# Side-chain replacements in a minibinder against the ATP synthase epsilon chain

The target was the epsilon chain of ATP synthase from Actinomycetes, or possibly one domain of it.

Target sequence: MPIRVAIVSPEQEVWSGDADMVVARTTDGDLGVLPGHVPLLGLLAPGGTVRVKTGGREISASVDGGFISVTHQGVSILAETAKLT

The binder was a helical miniprotein of 70 residues.

Starting design: SYEKFLEEFFGETPEEAKKVVYENFDLPFKRNPEFHVSATRYFRKMLAKSDSEKAKIIVRAILEAIADLQ

The site lay mostly on the target's strands, which presented the nonpolar side chains of Ala6, Val8, Leu41, Leu43, Phe67 and Leu78 along with charged Arg4 and Glu80. A loop contributed Pro10 and Glu11. All structures and binding changes described here were computed predictions, not measurements.

## Design 1: Tyr2 to Ala

According to the structural model, replacing Tyr2 with Ala left binding about the same. In the binder's first helix, the tyrosine had rested against target Pro10, Glu11 and Gln12, whereas alanine made no steady contact. The ring apparently contributed little overall. The starting design remained the best so far.

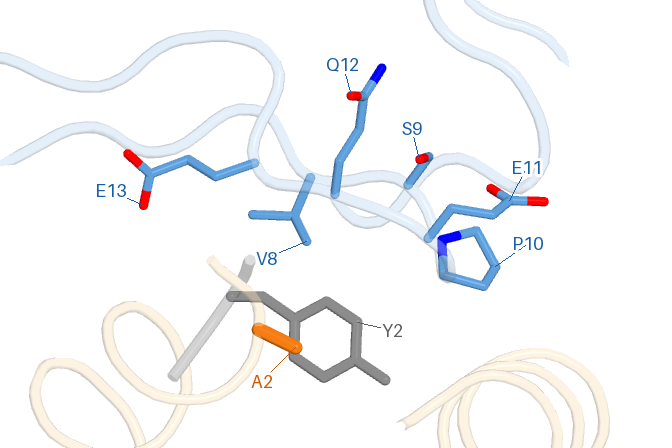
Tyr2 to Ala beside target Val8 through Glu13, with the old side chain gray, the new one orange and target residues blue. Dashes in these pictures mark polar contacts in a single prediction; the text follows the consensus of the predictions, so the two can differ.

## Design 2: Phe25 to Gln

Changing Phe25 to Gln made predicted binding weaker. From the binder's second helix, the phenylalanine had packed against target Leu41 and Phe67, and glutamine held on to neither. A polar amide was probably a poor substitute for a ring covering this hydrophobic patch, and Phe25 stayed.

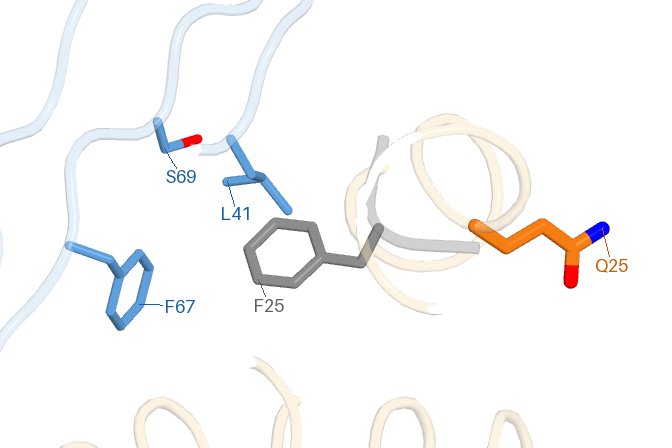
Phe25 to Gln, with target Leu41, Phe67 and Ser69.

## Design 3: Arg41 to Asn

Versus the best design so far, the Arg41 to Asn variant was predicted to bind about equally well. The arginine, in the binder's third helix, had formed a salt bridge with target Glu80, while the shorter, neutral asparagine had no stable partner. That charge pair seemed dispensable, but the replacement was not kept.

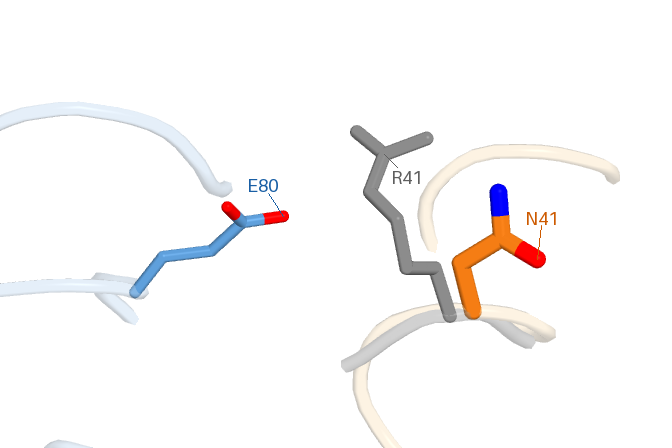
Arg41 to Asn, with target Glu80.

## Design 4: Ser1 to Tyr

The binder carrying Ser1 to Tyr underperformed the best design so far in modelled binding. At the binder's N terminus, serine had only grazed target Glu13. Tyrosine lay against target Val8, Glu11, Gln12 and Glu13 and hydrogen-bonded to the backbone of Ser9.

Other contacts changed too. Binder Tyr2 gained a hydrogen bond to the target backbone but left Glu11, binder Tyr42 lost its hydrogen bond to target Val8, and binder Met46 left target Pro10. The bulky ring may have disturbed more than it added, and it was set aside.

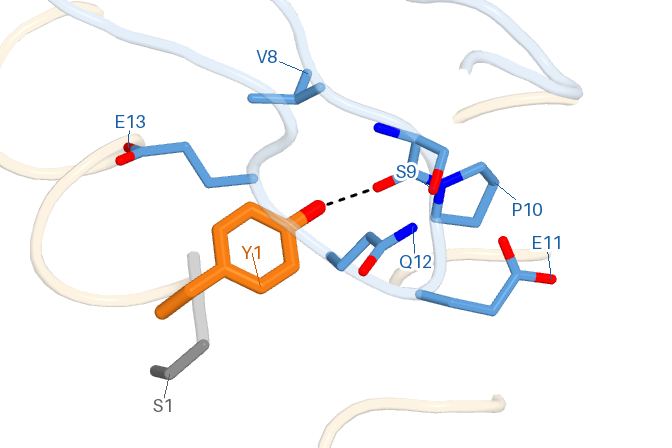
Ser1 to Tyr, with target Val8 through Glu13.

## Design 5: Phe9 to Val

The short version for Phe9 to Val: much worse predicted binding. This ring in the binder's first helix had spanned two stretches of the target, Arg4 to Ala6 and Gln73 to Val75. With valine the binder shifted its pose, and the new side chain met target Ser69 instead. The shift suggested that the ring was an anchor that a small, branched side chain could not replace. Phe9 was retained.

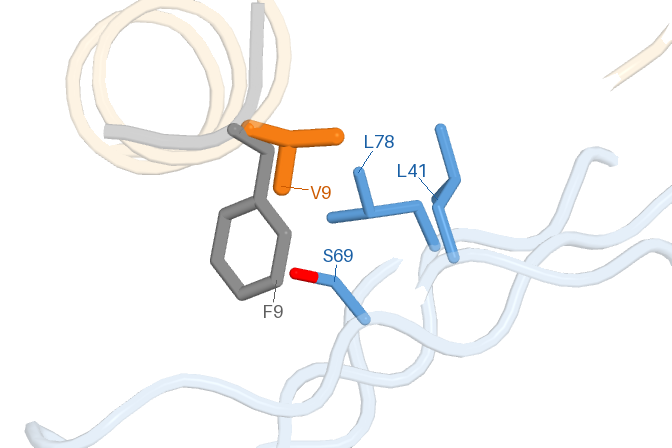
Phe9 to Val, with the old binder laid onto the new pose and target Leu41, Ser69 and Leu78 drawn.

## Design 6: Asn24 to Glu

In the model, replacing Asn24 with Glu left binding essentially unaffected. This position in the binder's second helix kept its contact with target Thr71 and added a hydrogen bond to His72. Elsewhere, the backbone of binder Glu8 gained a hydrogen bond to target Gln73, while binder Phe43 lost contact with target Leu78. Gains and losses may have cancelled, and Asn24 stayed.

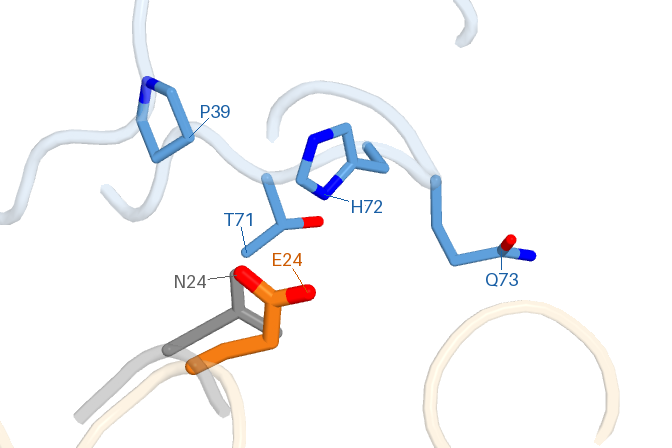
Asn24 to Glu, with target Pro39, Thr71, His72 and Gln73.

## Design 7: Tyr2 to Leu

Changing Tyr2 to Leu made predicted binding stronger. Leucine kept the tyrosine's contacts with target Glu11 and Gln12 but exchanged Pro10 for Val8. The backbone of binder Ser1 also gained a hydrogen bond to target Glu13.

Since alanine here had made no clear difference, removing the ring was unlikely to be the whole explanation. More plausibly, leucine fitted against nonpolar Val8 and let the binder's terminus settle. This became the best design so far.

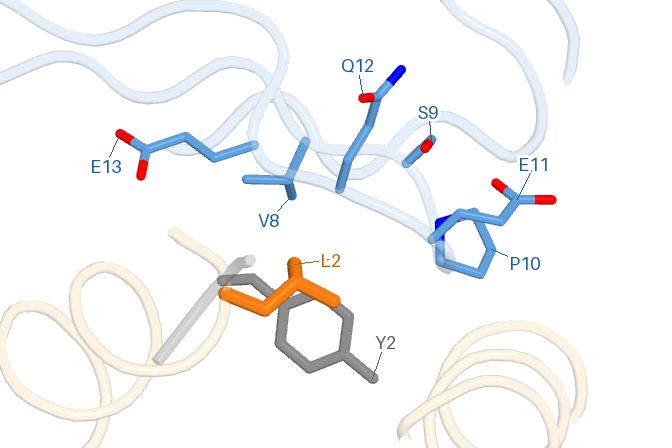
Tyr2 to Leu, with target Val8 through Glu13.

## Design 8: Tyr42 to Phe

Compared with the best design so far, the Tyr42 to Phe variant was predicted to bind better. In the binder's third helix, tyrosine had hydrogen-bonded to the backbone of target Val8 and touched Ser9, Pro10, Leu78, Ala79 and Glu80. Phenylalanine gave up the hydrogen bond and the Glu80 contact, kept the rest and packed against Val8.

Burying a hydroxyl strips it of water, and in this largely nonpolar spot the hydrogen bond may not have repaid that cost. Phe42 was carried forward with Leu2.

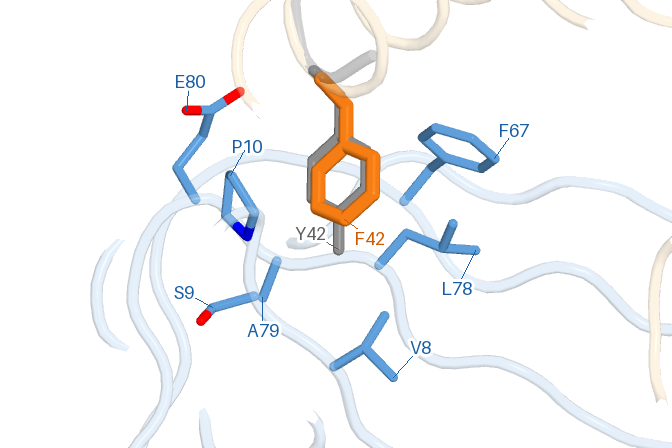
Tyr42 to Phe, with target Val8 through Pro10, Phe67 and Leu78 through Glu80.

## Design 9: Ser38 to Val

The binder carrying Ser38 to Val roughly matched the best design so far in computed binding. Serine, in the third helix, had only skimmed target Leu43, Gly66 and Phe67, while valine sat more firmly against Leu43 and Gly66. The extra packing brought no evident benefit, so Ser38 remained.

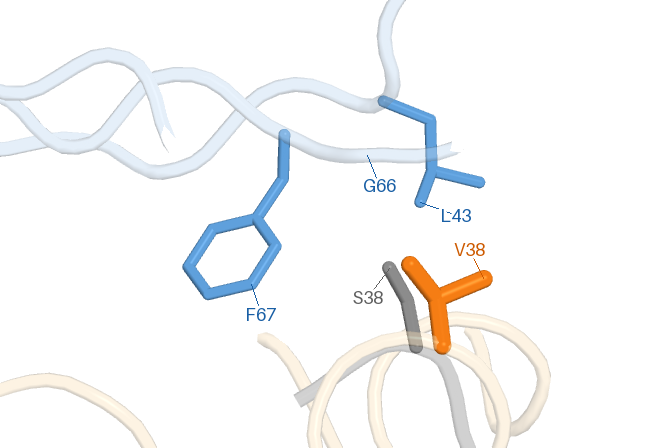
Ser38 to Val, with target Leu43, Gly66 and Phe67.

## Design 10: Ala39 to Met

For Ala39 to Met, the prediction was worse binding. The alanine in the binder's third helix had touched target Phe67, and methionine reached Leu41 as well. The contacts alone did not explain the decline, though a long, flexible side chain may have crowded a space suited to a methyl group. The replacement was dropped.

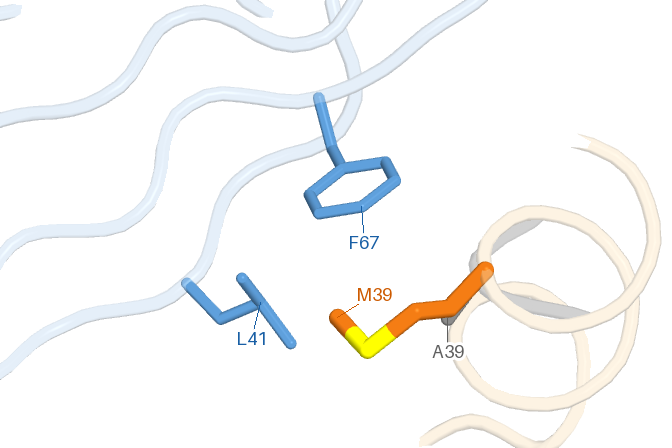
Ala39 to Met, with target Leu41 and Phe67.

## Design 11: Lys49 to Gln

According to the model, replacing Lys49 with Gln had little effect on binding. This lysine in the binder's third helix had formed a salt bridge with target Glu11. Glutamine stayed against the same residue and hydrogen-bonded to it, so a neutral polar partner appeared sufficient. The best design so far kept Lys49.

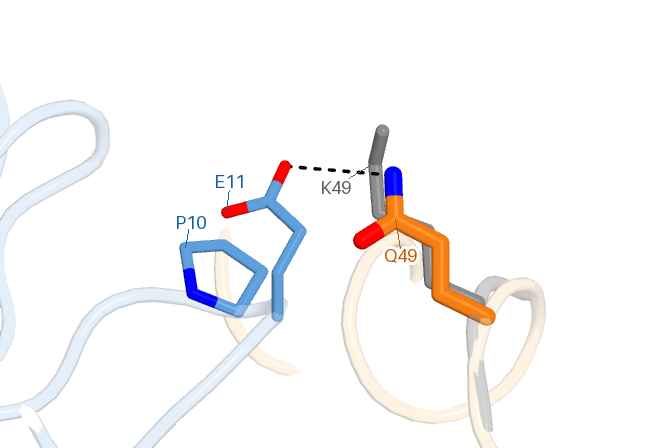
Lys49 to Gln, with target Pro10 and Glu11.

## Design 12: Glu8 to Asp

Changing Glu8 to Asp made no clear difference to predicted binding. The shorter acid in the binder's first helix preserved the salt bridge with target Arg4, but lost its packing there and the backbone hydrogen bond to target Gln73. Binder Phe9 gained contact with target Val5. Either acid seemed adequate, and Glu8 stayed.

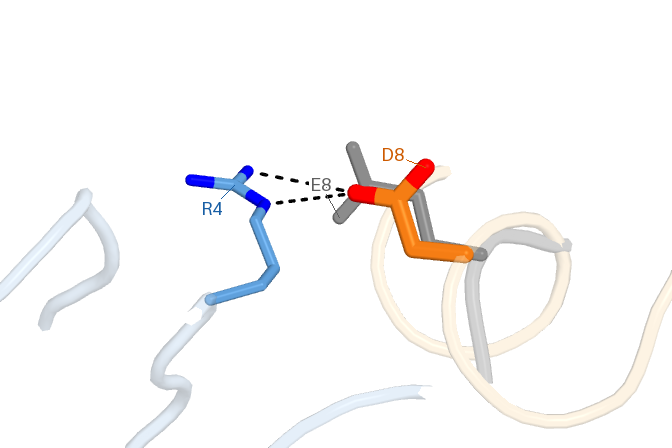
Glu8 to Asp, with target Arg4.

## Design 13: Ser1 to Met

Against the best design so far, the Ser1 to Met variant was expected to bind worse. Serine's backbone had been hydrogen-bonded to target Glu13, whereas methionine lost that bond and merely brushed the residue. Together with the tyrosine result, this suggested that the binder's terminus accommodated large side chains poorly. Ser1 was retained.

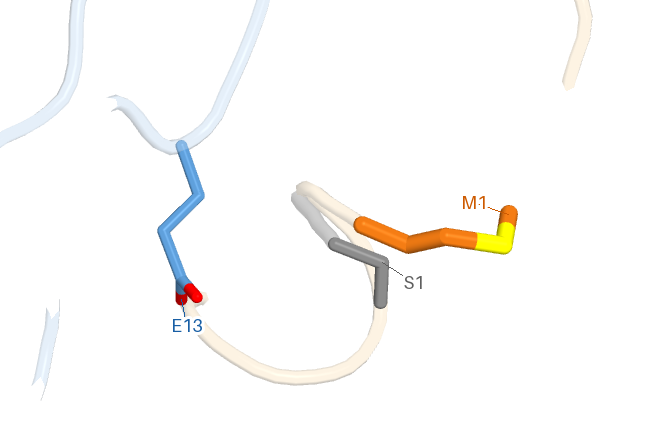
Ser1 to Met, with target Glu13.

## Design 14: Phe35 to Leu

The binder carrying Phe35 to Leu outperformed the best design so far in modelled binding. From the third helix, both side chains lay against target Leu41, Gly42 and Leu43, so no change of partners accounted for the gain. The smaller leucine may simply have fitted this strand more comfortably. It was carried forward alongside Leu2 and Phe42.

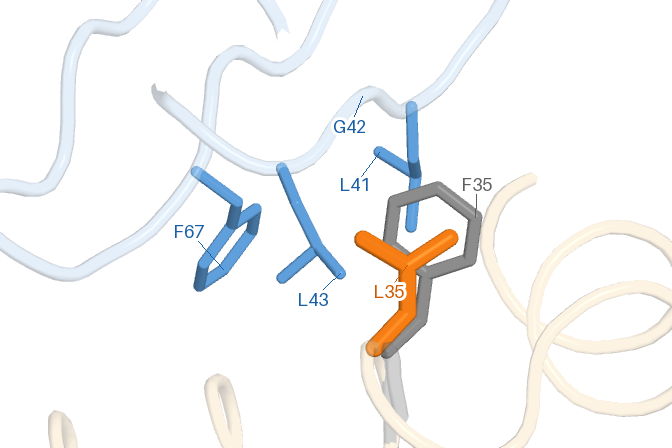
Phe35 to Leu, with target Leu41, Gly42, Leu43 and Phe67.

## Design 15: Lys45 to Ser

The short version for Lys45 to Ser: likely no change in predicted binding. Lysine, in the binder's third helix, had touched target Pro10 and formed a salt bridge with Glu80. Serine kept only the Pro10 contact. As with binder Arg41, losing a single charge pair with Glu80 seemed to cost little. The replacement was not adopted.

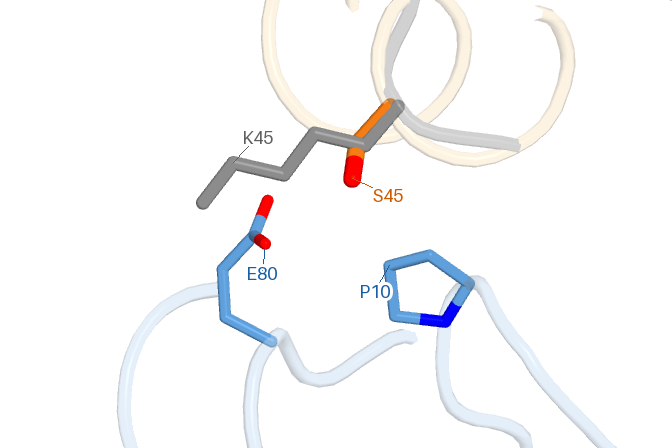
Lys45 to Ser, with target Pro10 and Glu80.

## Design 16: Phe9 to Leu

In the structural model, replacing Phe9 with Leu decreased binding. The ring had covered target Arg4, Ala6 and Gln73 through Ser76, while leucine made only glancing contact with Thr71 and Ser76. Binder Asn24 also lost its packing against target Thr71, as did binder Lys45 against target Glu80. With valine and leucine both falling short, the position appeared to need the ring's size and flat shape as well as its hydrophobicity. Phe9 stayed.

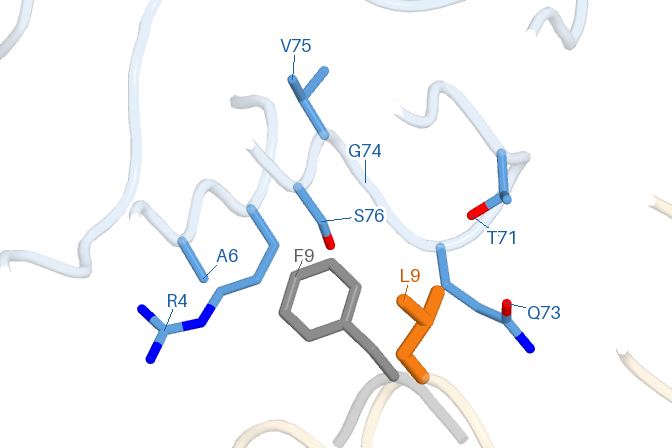
Phe9 to Leu, with target Arg4, Ala6, Thr71 and Gln73 through Ser76.

## The final design and what the target favored

The best design overall carried Tyr2 to Leu, Phe35 to Leu and Tyr42 to Phe. It was predicted to bind far better than the start, and its interface was modelled with confidence.

Final design: SLEKFLEEFFGETPEEAKKVVYENFDLPFKRNPELHVSATRFFRKMLAKSDSEKAKIIVRAILEAIADLQ

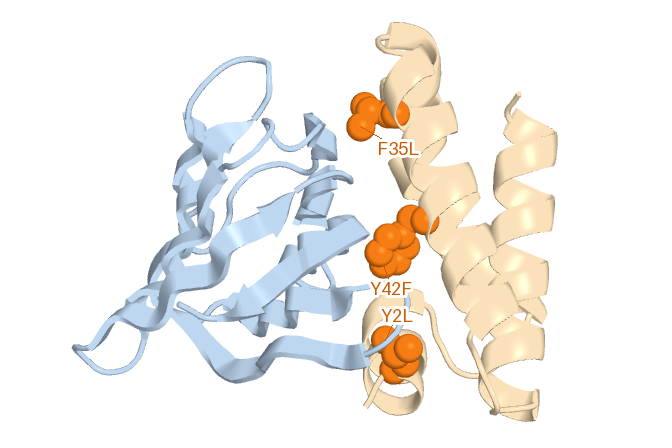
The whole final complex, with the target pale blue, the binder pale orange and the side chains that differ from the start as orange spheres.

The predictions favored a closely fitted hydrophobic face across the target's strands. On the binder, that meant an aromatic ring at position 9, phenylalanine at 25 against target Leu41 and Phe67, and a ring without a hydroxyl at 42 among target Val8, Pro10 and Leu78. Leucine was preferred to the original aromatic residues at binder positions 2 and 35. Binder Phe5, Pro28, Phe43 and Met46 also made nonpolar contacts but were never varied.

Polar positions were more forgiving, with binder residues 8, 24, 38, 41, 45 and 49 each accepting the single replacement tried. The predictions argued against bulk at positions 1 and 39, a polar amide at 25 and smaller aliphatic side chains at 9. They rewarded nonpolar side chains of suitable size and shape more reliably than added contacts alone.